Side chains at a helix-and-loop site: an antibody Fv against PcfK-like protein

The target is PcfK-like protein, and the sequence shown may be only one domain of it. The binder is an antibody Fv, with heavy chain HC and light chain LC, each numbered straight along the sequence shown. Here "the template" means the best design so far.

Target sequence: MIDKAIAKLTEEMMKTDDPAIRAIEEHLTKRCTSIAVAEKLLDPEKTLKGALDAMRTEAKKRIINGVGVIPPDEGFRIVEGYFGISEIKETKQEQDNINVLDLI

Starting design: VH: QVQLVQSGAEVKKPGSSVKVSCKASGYTYFLYFIHWVRQAPGQGLEWIGWIIPELDLTEYNEKFKGKATITADESTNTAYMELSSLRSEDTAVYYCARQPVFGYPKYWGQGTLVTVSS VL: DIQMTQSPSTLSASVGDRVTITCRSSQSIDYGSYGNLLEWYQQKPGKAPKLLIYKASTLESGVPARFSGSGSGTEFTLTISSLQPDDFATYYCFQSRNTVATFGQGTKVEVK

A model of the two together, with the target as the first chain:
């Protein structure tokens, strides 16, 4: 299950050179440590491009409401919300790679 | 990597206008701000405003409303700032800076000197 | 608008000194889970500003470890633990918590 979820994400990432897609895939691969997370990532209606579009939509809303900076780690929280994994309480991994989104 | 290249120095007379360009290369395809910042001789940095080209949204420092107009052309990855009704006080180096929306203003142009003299 | 006030305006120091620069905002720039949205820039004459620190205390990649930032809410500091010849420059704090952004007036660090 976990291996299948990671394979799906990696396959999708390999179709593009977009650094934002690569950053999202890296984050989700590290996050995918349980069957509960893997099941959410395997949803055929959810894609890395869809997660990026969710980031775009949410960023537009916040900027219109007067927010001048959105930290990169908030981008990952939006992605997790898109896949429905933010509610899955996994505490096995500490945060890392926050600065990867500085490239976008 | 992102590089920002600005147009060359300008010498202008009072009452005229100037349009400074800022062309980006490298990563260009996700939401970002282009900021404009000025620095008068011997003075500090002063924020003028920003544009998000994809959204066609702008914001200005109140001091520069009616003075500065910020635009962008996504097809050439170029942002512009036009200053109208130039006065000698507008003599400064003008910088552009790029900030990813999920990030901080990290990439800066080399600056453009605008000199206003009679 | 959020006003940013730096102190001192000018600071004379020698190589090896510990240098501390203070930045105060007119209102809190603590933005909850976003943290304190304050940046520090270094600028040398004739050059564009260079980002040193973001989110008040996070060091930008490639910046020497002798630089550090601290503070929260309305009061922030930039510290250089042992001043080097390359560190004589002007330093600016910058806030962009709101869509109307603001620089501090700058602090020039010069040779004693």

Every structure and every binding outcome below is computed by a model that judges predicted interfaces; nothing has been measured.

In the starting model, the binder covers target helices and the loop from Gly66 to Pro71. HC Phe102 sits among target Met55, Ala59, Ile70, Gly75 and Ile78, while HC Glu54 forms a salt bridge with target Arg56. LC Tyr34 hydrogen-bonds to target Arg62, and the third LC loop runs backbone to backbone along target Gly66, Gly68 and Val69.

Tell me if HC Glu54Leu compromises binding. In the template, Glu54 lies against target Arg56 and forms a salt bridge with it.

Prediction: Yes, binding is badly compromised, and the template stays. The mutant has no reliably modelled pose, so its new contacts are unknown. A likely reason is that leucine has no charge to pair with Arg56.

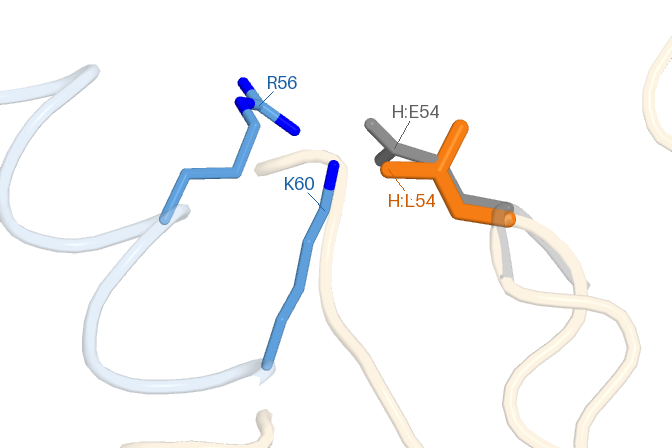
HC Glu54Leu, with the old side chain in gray, the new one in orange and target Arg56 and Lys60 in blue, laid onto the earlier design's pose. The close-ups each come from a single predicted structure, whose polar contacts are dashed; the text goes by what most predictions agree on, which may be fewer bonds.

I need a binder at least as good as the template. Does the HC Tyr104Lys mutant clear that bar? Tyr104 rests on target Val69 and Pro72.

Prediction: No, it falls far short, and the template stays. Lys104 forms a salt bridge with target Asp102 but gives up Val69 and Pro72. Nearby, HC Phe33 leaves target Ile63 and HC Gly103 loses its backbone bond to target Ile70. Probably one new charge pair does not repay the lost aromatic contact.

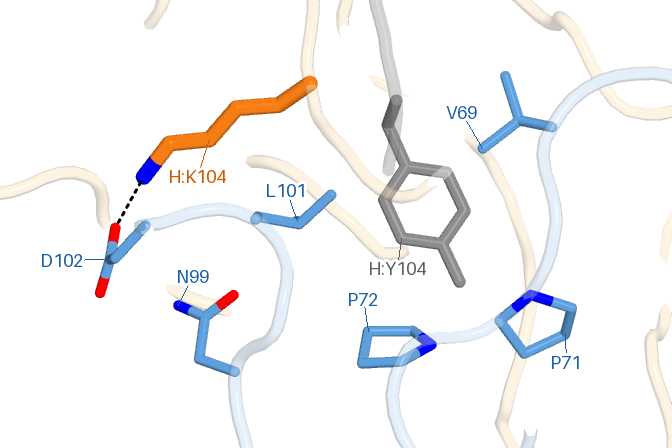
HC Tyr104Lys near target Val69, Pro71, Pro72, Asn99, Leu101 and Asp102.

Would HC Leu55Thr make the binder better? Leu55 touches target Lys60.

Prediction: Probably not; it looks about the same, and the template stays. Thr55 only grazes Lys60, but HC Leu31 now reaches that lysine and HC Glu54 forms a salt bridge with it. These gains may offset the smaller side chain's lost contact.

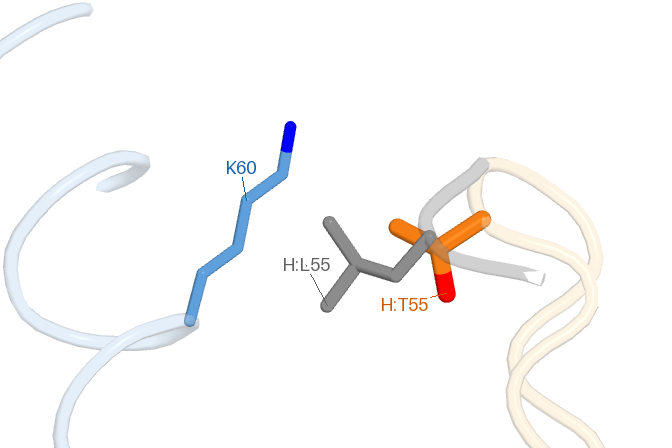
HC Leu55Thr near target Lys60.

Report the expected binding outcome of HC Pro105Ala relative to the template. Pro105 has no steady contact with the target.

Prediction: Likely improved, and this mutant becomes the template. Ala105 makes no steady contact either. The changes are around it: HC Phe33 meets target Gly68, HC Lys106 forms a salt bridge with target Asp102, and LC Tyr34 reaches target Val67. The benefit therefore seems indirect, perhaps because alanine restrains the loop less than proline.

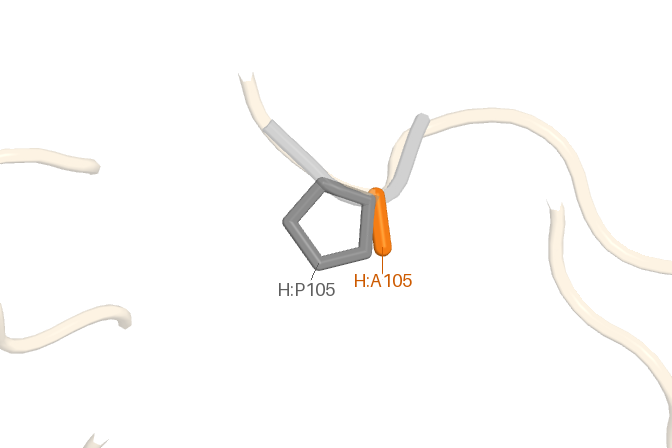
HC Pro105Ala, with no target residue close enough to be drawn.

Is LC Ser96Phe + LC Arg97Tyr + LC Ala101Tyr tolerated without loss of affinity? Ser96 and Arg97 both make backbone hydrogen bonds with target Gly68, and Ser96 also contacts target Val69. Ala101 has no steady target contact.

Prediction: No, much affinity is lost, and the template stays. Phe96 keeps Val69, but both backbone bonds disappear, and neither new tyrosine finds a steady contact. HC Tyr27 also leaves target Pro19 and Leu103. The lost backbone bonds may explain the drop, though the trio does not show which mutation is to blame.

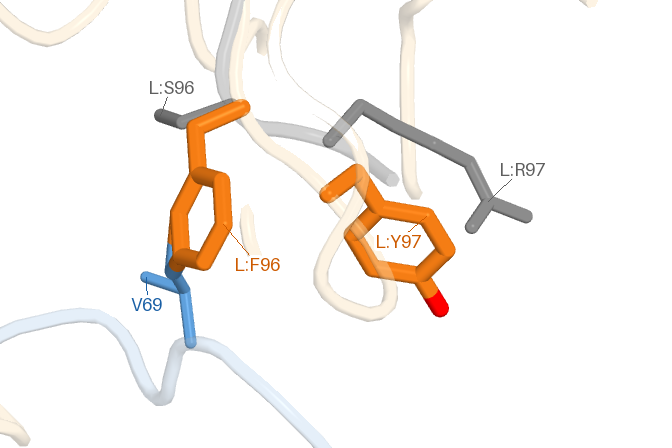
LC Ser96Phe and Arg97Tyr near target Val69, with the old binder laid onto the new pose.

What happens to affinity for the target when HC Ile52Val + LC Ser96Phe + LC Arg97Tyr is introduced into the binder? Ile52 touches target Ile63; Ser96 and Arg97 hold Gly68 and Val69 as just described.

Prediction: Affinity rises, and this mutant becomes the template. Phe96 covers target Gly68 and Val69 and has a backbone bond to Val69. Tyr97 keeps its backbone bond to Gly68 and adds contact with target Val67. Val52 makes only slight contact with Ile63. Larger aromatic surface on the loop is a plausible reason, but the three mutations are not separated. The same LC pair failed alongside Ala101Tyr, which casts suspicion on that mutation without proving it.

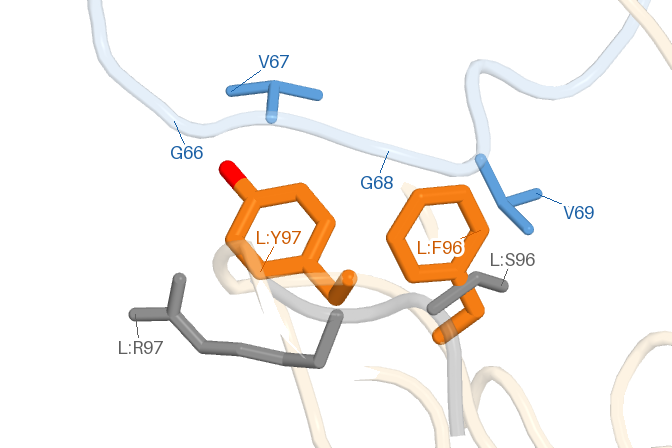
LC Ser96Phe and Arg97Tyr near target Gly66, Val67, Gly68 and Val69.

Tell me if LC Thr99Ile compromises binding. Thr99 makes a backbone hydrogen bond with target Gly66.

Prediction: Yes, binding is compromised, and the template stays. Ile99 presses against Gly66, but the backbone bond is gone. HC Phe30 gains target Met55, evidently not enough to compensate. Losing the hydrogen bond is the likely cause.

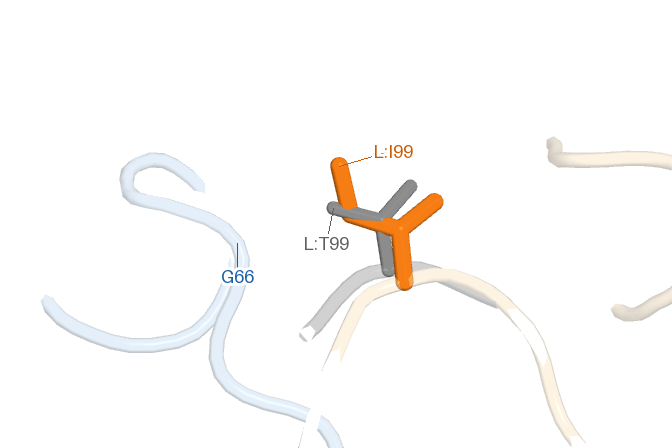
LC Thr99Ile near target Gly66.

I need a binder at least as good as the template. Does the HC Tyr107Ile mutant clear that bar? Tyr107 lightly brushes target Asp102 and Leu103.

Prediction: No, it falls short, and the template stays. Ile107 has no steady target contact. HC Phe30 gains target Ala20 and Met55, while LC Tyr34 loses target Ile70 and LC Lys55 loses target Pro71. The smaller, non-aromatic side chain probably offers too little surface here.

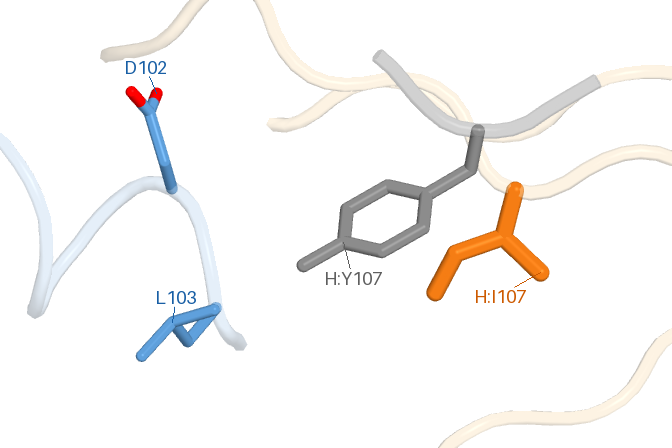
HC Tyr107Ile near target Asp102 and Leu103.

Would HC Phe30Met + HC Tyr104Glu + HC Tyr107Phe make the binder better? Phe30 contacts target Leu52 and Arg56, Tyr104 covers Val69 and Pro72, and Tyr107 brushes Asp102 and Leu103.

Prediction: Probably not; it looks much worse, and the template stays. Met30 shifts to target Met55 and Ile104, Phe107 also finds Ile104, and Glu104 is left with a faint touch on target Leu101. HC Phe33 loses Ile63. Replacing an aromatic ring with a charge at position 104 is a likely contributor, as lysine also did badly there, but the trio cannot settle it.

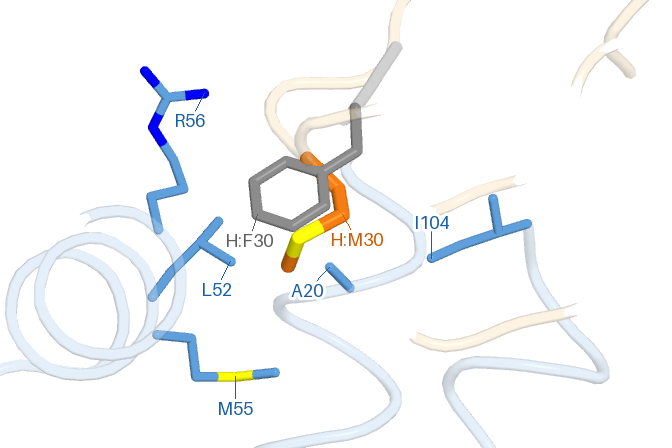
HC Phe30Met near target Ala20, Leu52, Met55, Arg56 and Ile104.

Report the expected binding outcome of HC Val101Leu + LC Tyr34Gly + LC Phe96Ser relative to the template. Val101 touches target Ile63 and has a backbone bond to Ile70. Tyr34 hydrogen-bonds to Arg62 and lies on Ile70, Pro71 and Glu74. Phe96 covers Gly68 and Val69, with a backbone bond to Val69.

Prediction: Likely impaired, by a wide margin, and the template stays. Leu101 touches target Ala59 and Ile63 but loses the backbone bond. Gly34 keeps only a trace of contact with Pro71, and Ser96 keeps just its backbone bond. Glycine has no side chain to replace tyrosine's contacts, a probable part of the loss, though the shares cannot be divided.

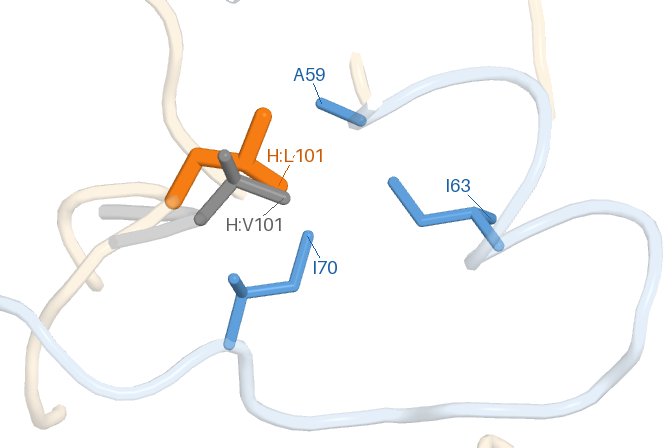
HC Val101Leu near target Ala59, Ile63 and Ile70.

Is HC Phe33Tyr + HC Leu55Phe tolerated without loss of affinity? Phe33 contacts target Ile63 and Gly68; Leu55 contacts Lys60 and Ile63.

Prediction: Yes, and affinity even improves; this mutant becomes the template. Tyr33 keeps Ile63, and its side chain hydrogen-bonds to the backbone of Gly68. Phe55 spans target Arg56, Lys60 and Ile63. HC Glu54 loses its salt bridge with Lys60. An added polar group and a larger aromatic surface plausibly help, but the pair shares the credit.

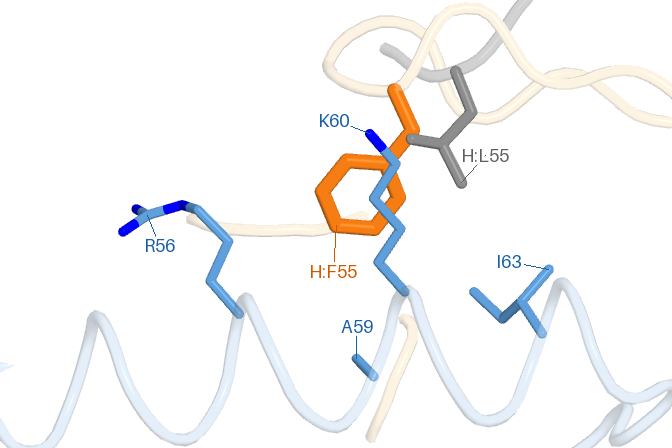
HC Leu55Phe near target Arg56, Ala59, Lys60 and Ile63.

What happens to affinity for the target when HC Tyr33Gln + LC Ser61Thr is introduced into the binder? Tyr33 has the Ile63 contact and Gly68 hydrogen bond just described; Ser61 only skims target Ile98.

Prediction: Affinity falls, and the template stays. Neither Gln33 nor Thr61 has a steady target contact, and HC Tyr27 loses its hydrogen bond to the backbone of target Leu103. Glutamine's lack of an aromatic ring probably matters more than the slight change at 61, though the two were not tested apart.

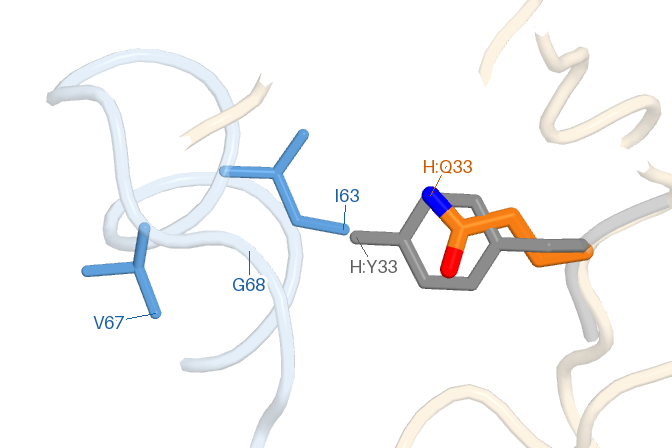
HC Tyr33Gln near target Ile63, Val67 and Gly68.

Tell me if HC Tyr33Phe + LC Ser33Asn + LC Leu37Tyr compromises binding. HC Tyr33 contacts Ile63 and hydrogen-bonds to Gly68, LC Ser33 has no steady target contact, and LC Leu37 lies on Val69.

Prediction: Yes, binding is compromised, and the template stays. HC Phe33 keeps Ile63 and Gly68 in contact but cannot make the side-chain hydrogen bond. LC Asn33 adds nothing steady, and LC Tyr37 still meets Val69. HC Lys106 also loses its salt bridge with Asp102. The missing hydrogen bond is a reasonable suspect, not an isolated cause.

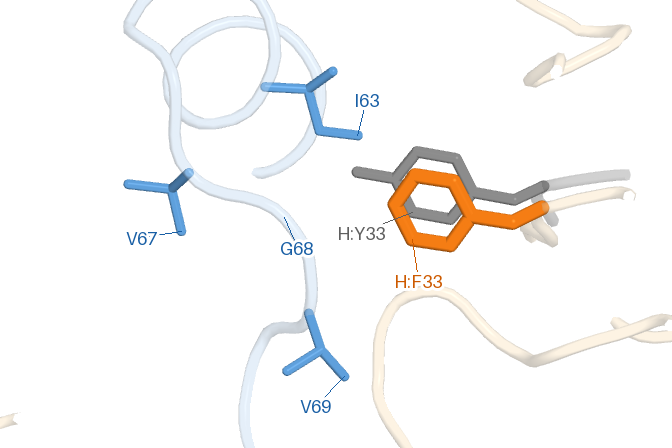
HC Tyr33Phe near target Ile63, Val67, Gly68 and Val69.

I need a binder at least as good as the template. Does the HC Tyr33Pro + HC Phe55Met + LC Ser61Ala mutant clear that bar? Tyr33 holds Ile63 and Gly68, Phe55 spans Arg56, Lys60 and Ile63, and Ser61 skims Ile98.

Prediction: No, it falls far short, and the template stays. No trustworthy pose emerges, so there are no new contacts to read. Removing two aromatic side chains at once is a likely factor, but the mutations cannot be ranked.

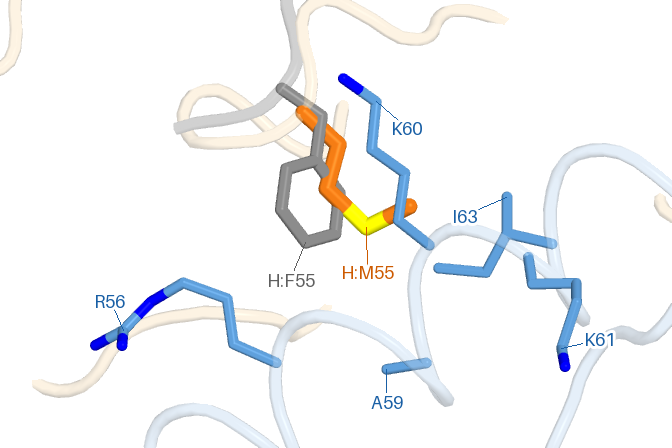
HC Phe55Met near target Arg56, Ala59, Lys60, Lys61 and Ile63, laid onto the earlier design's pose.

Would HC Leu31Ile + HC Phe55Thr + HC Tyr104Leu make the binder better? Leu31 touches target Arg56, Phe55 spans Arg56, Lys60 and Ile63, and Tyr104 covers Val69 and Pro72.

Prediction: Probably not; it looks much worse, and the template stays. Ile31 moves to target Ala59, Thr55 keeps only Lys60, and Leu104 keeps only Val69. HC Glu54 gains a salt bridge with Lys60, but HC Lys106 loses the one with Asp102. The loss of aromatic surface at 55 and 104 probably contributes, with no way to apportion it.

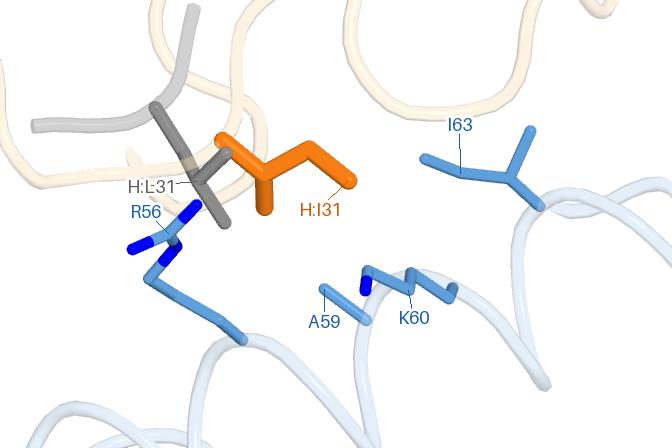
HC Leu31Ile near target Arg56, Ala59, Lys60 and Ile63.

The overall best is therefore the template carrying HC Phe33Tyr + HC Ile52Val + HC Leu55Phe + HC Pro105Ala + LC Ser96Phe + LC Arg97Tyr. Its predicted binding is far better than the starting design's, and its modelled interface is confident.

Final design: VH: QVQLVQSGAEVKKPGSSVKVSCKASGYTYFLYYIHWVRQAPGQGLEWIGWIVPEFDLTEYNEKFKGKATITADESTNTAYMELSSLRSEDTAVYYCARQPVFGYAKYWGQGTLVTVSS VL: DIQMTQSPSTLSASVGDRVTITCRSSQSIDYGSYGNLLEWYQQKPGKAPKLLIYKASTLESGVPARFSGSGSGTEFTLTISSLQPDDFATYYCFQFYNTVATFGQGTKVEVK

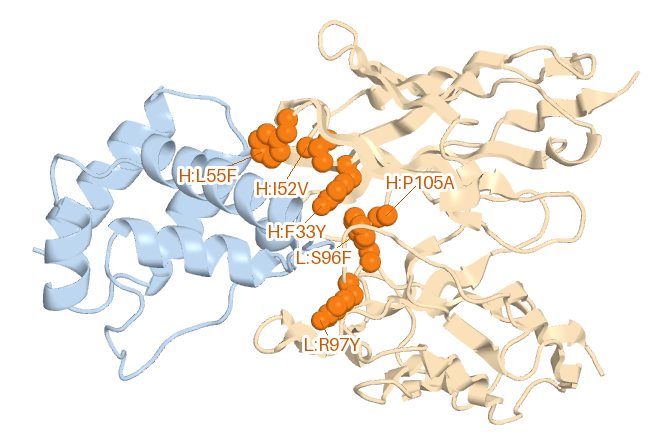
The whole final complex, with the target in pale blue, the binder in pale orange and the side chains that differ from the start as orange spheres.

What does this target want from a binder? The predictions favor an acid at HC 54 to pair with target Arg56; leucine there did badly on its own. They favor tyrosine at HC 104 against Val69 and Pro72: lysine alone was much worse, and glutamate and leucine each appeared in failing groups. At HC 33, tyrosine combines contact with Ile63 and a hydrogen bond to Gly68, while phenylalanine, glutamine and proline all came with losses, always beside other mutations. At HC 55, a broad aromatic side chain looks useful over Arg56, Lys60 and Ile63, although leucine and threonine were nearly equal in the starting design.

On the light chain, the predictions favor keeping Thr99, with its backbone bond to Gly66, and Tyr34, whose replacement was tested only in a group. Phe96 and Tyr97 look helpful against the 67 to 69 stretch, but only in the right company. HC Tyr107 is worth keeping despite its light contact, and alanine suits HC 105 without touching the target. Above all, avoid trading the aromatic side chain at HC 104 for a charge, or giving up the backbone bonds along the target's loop.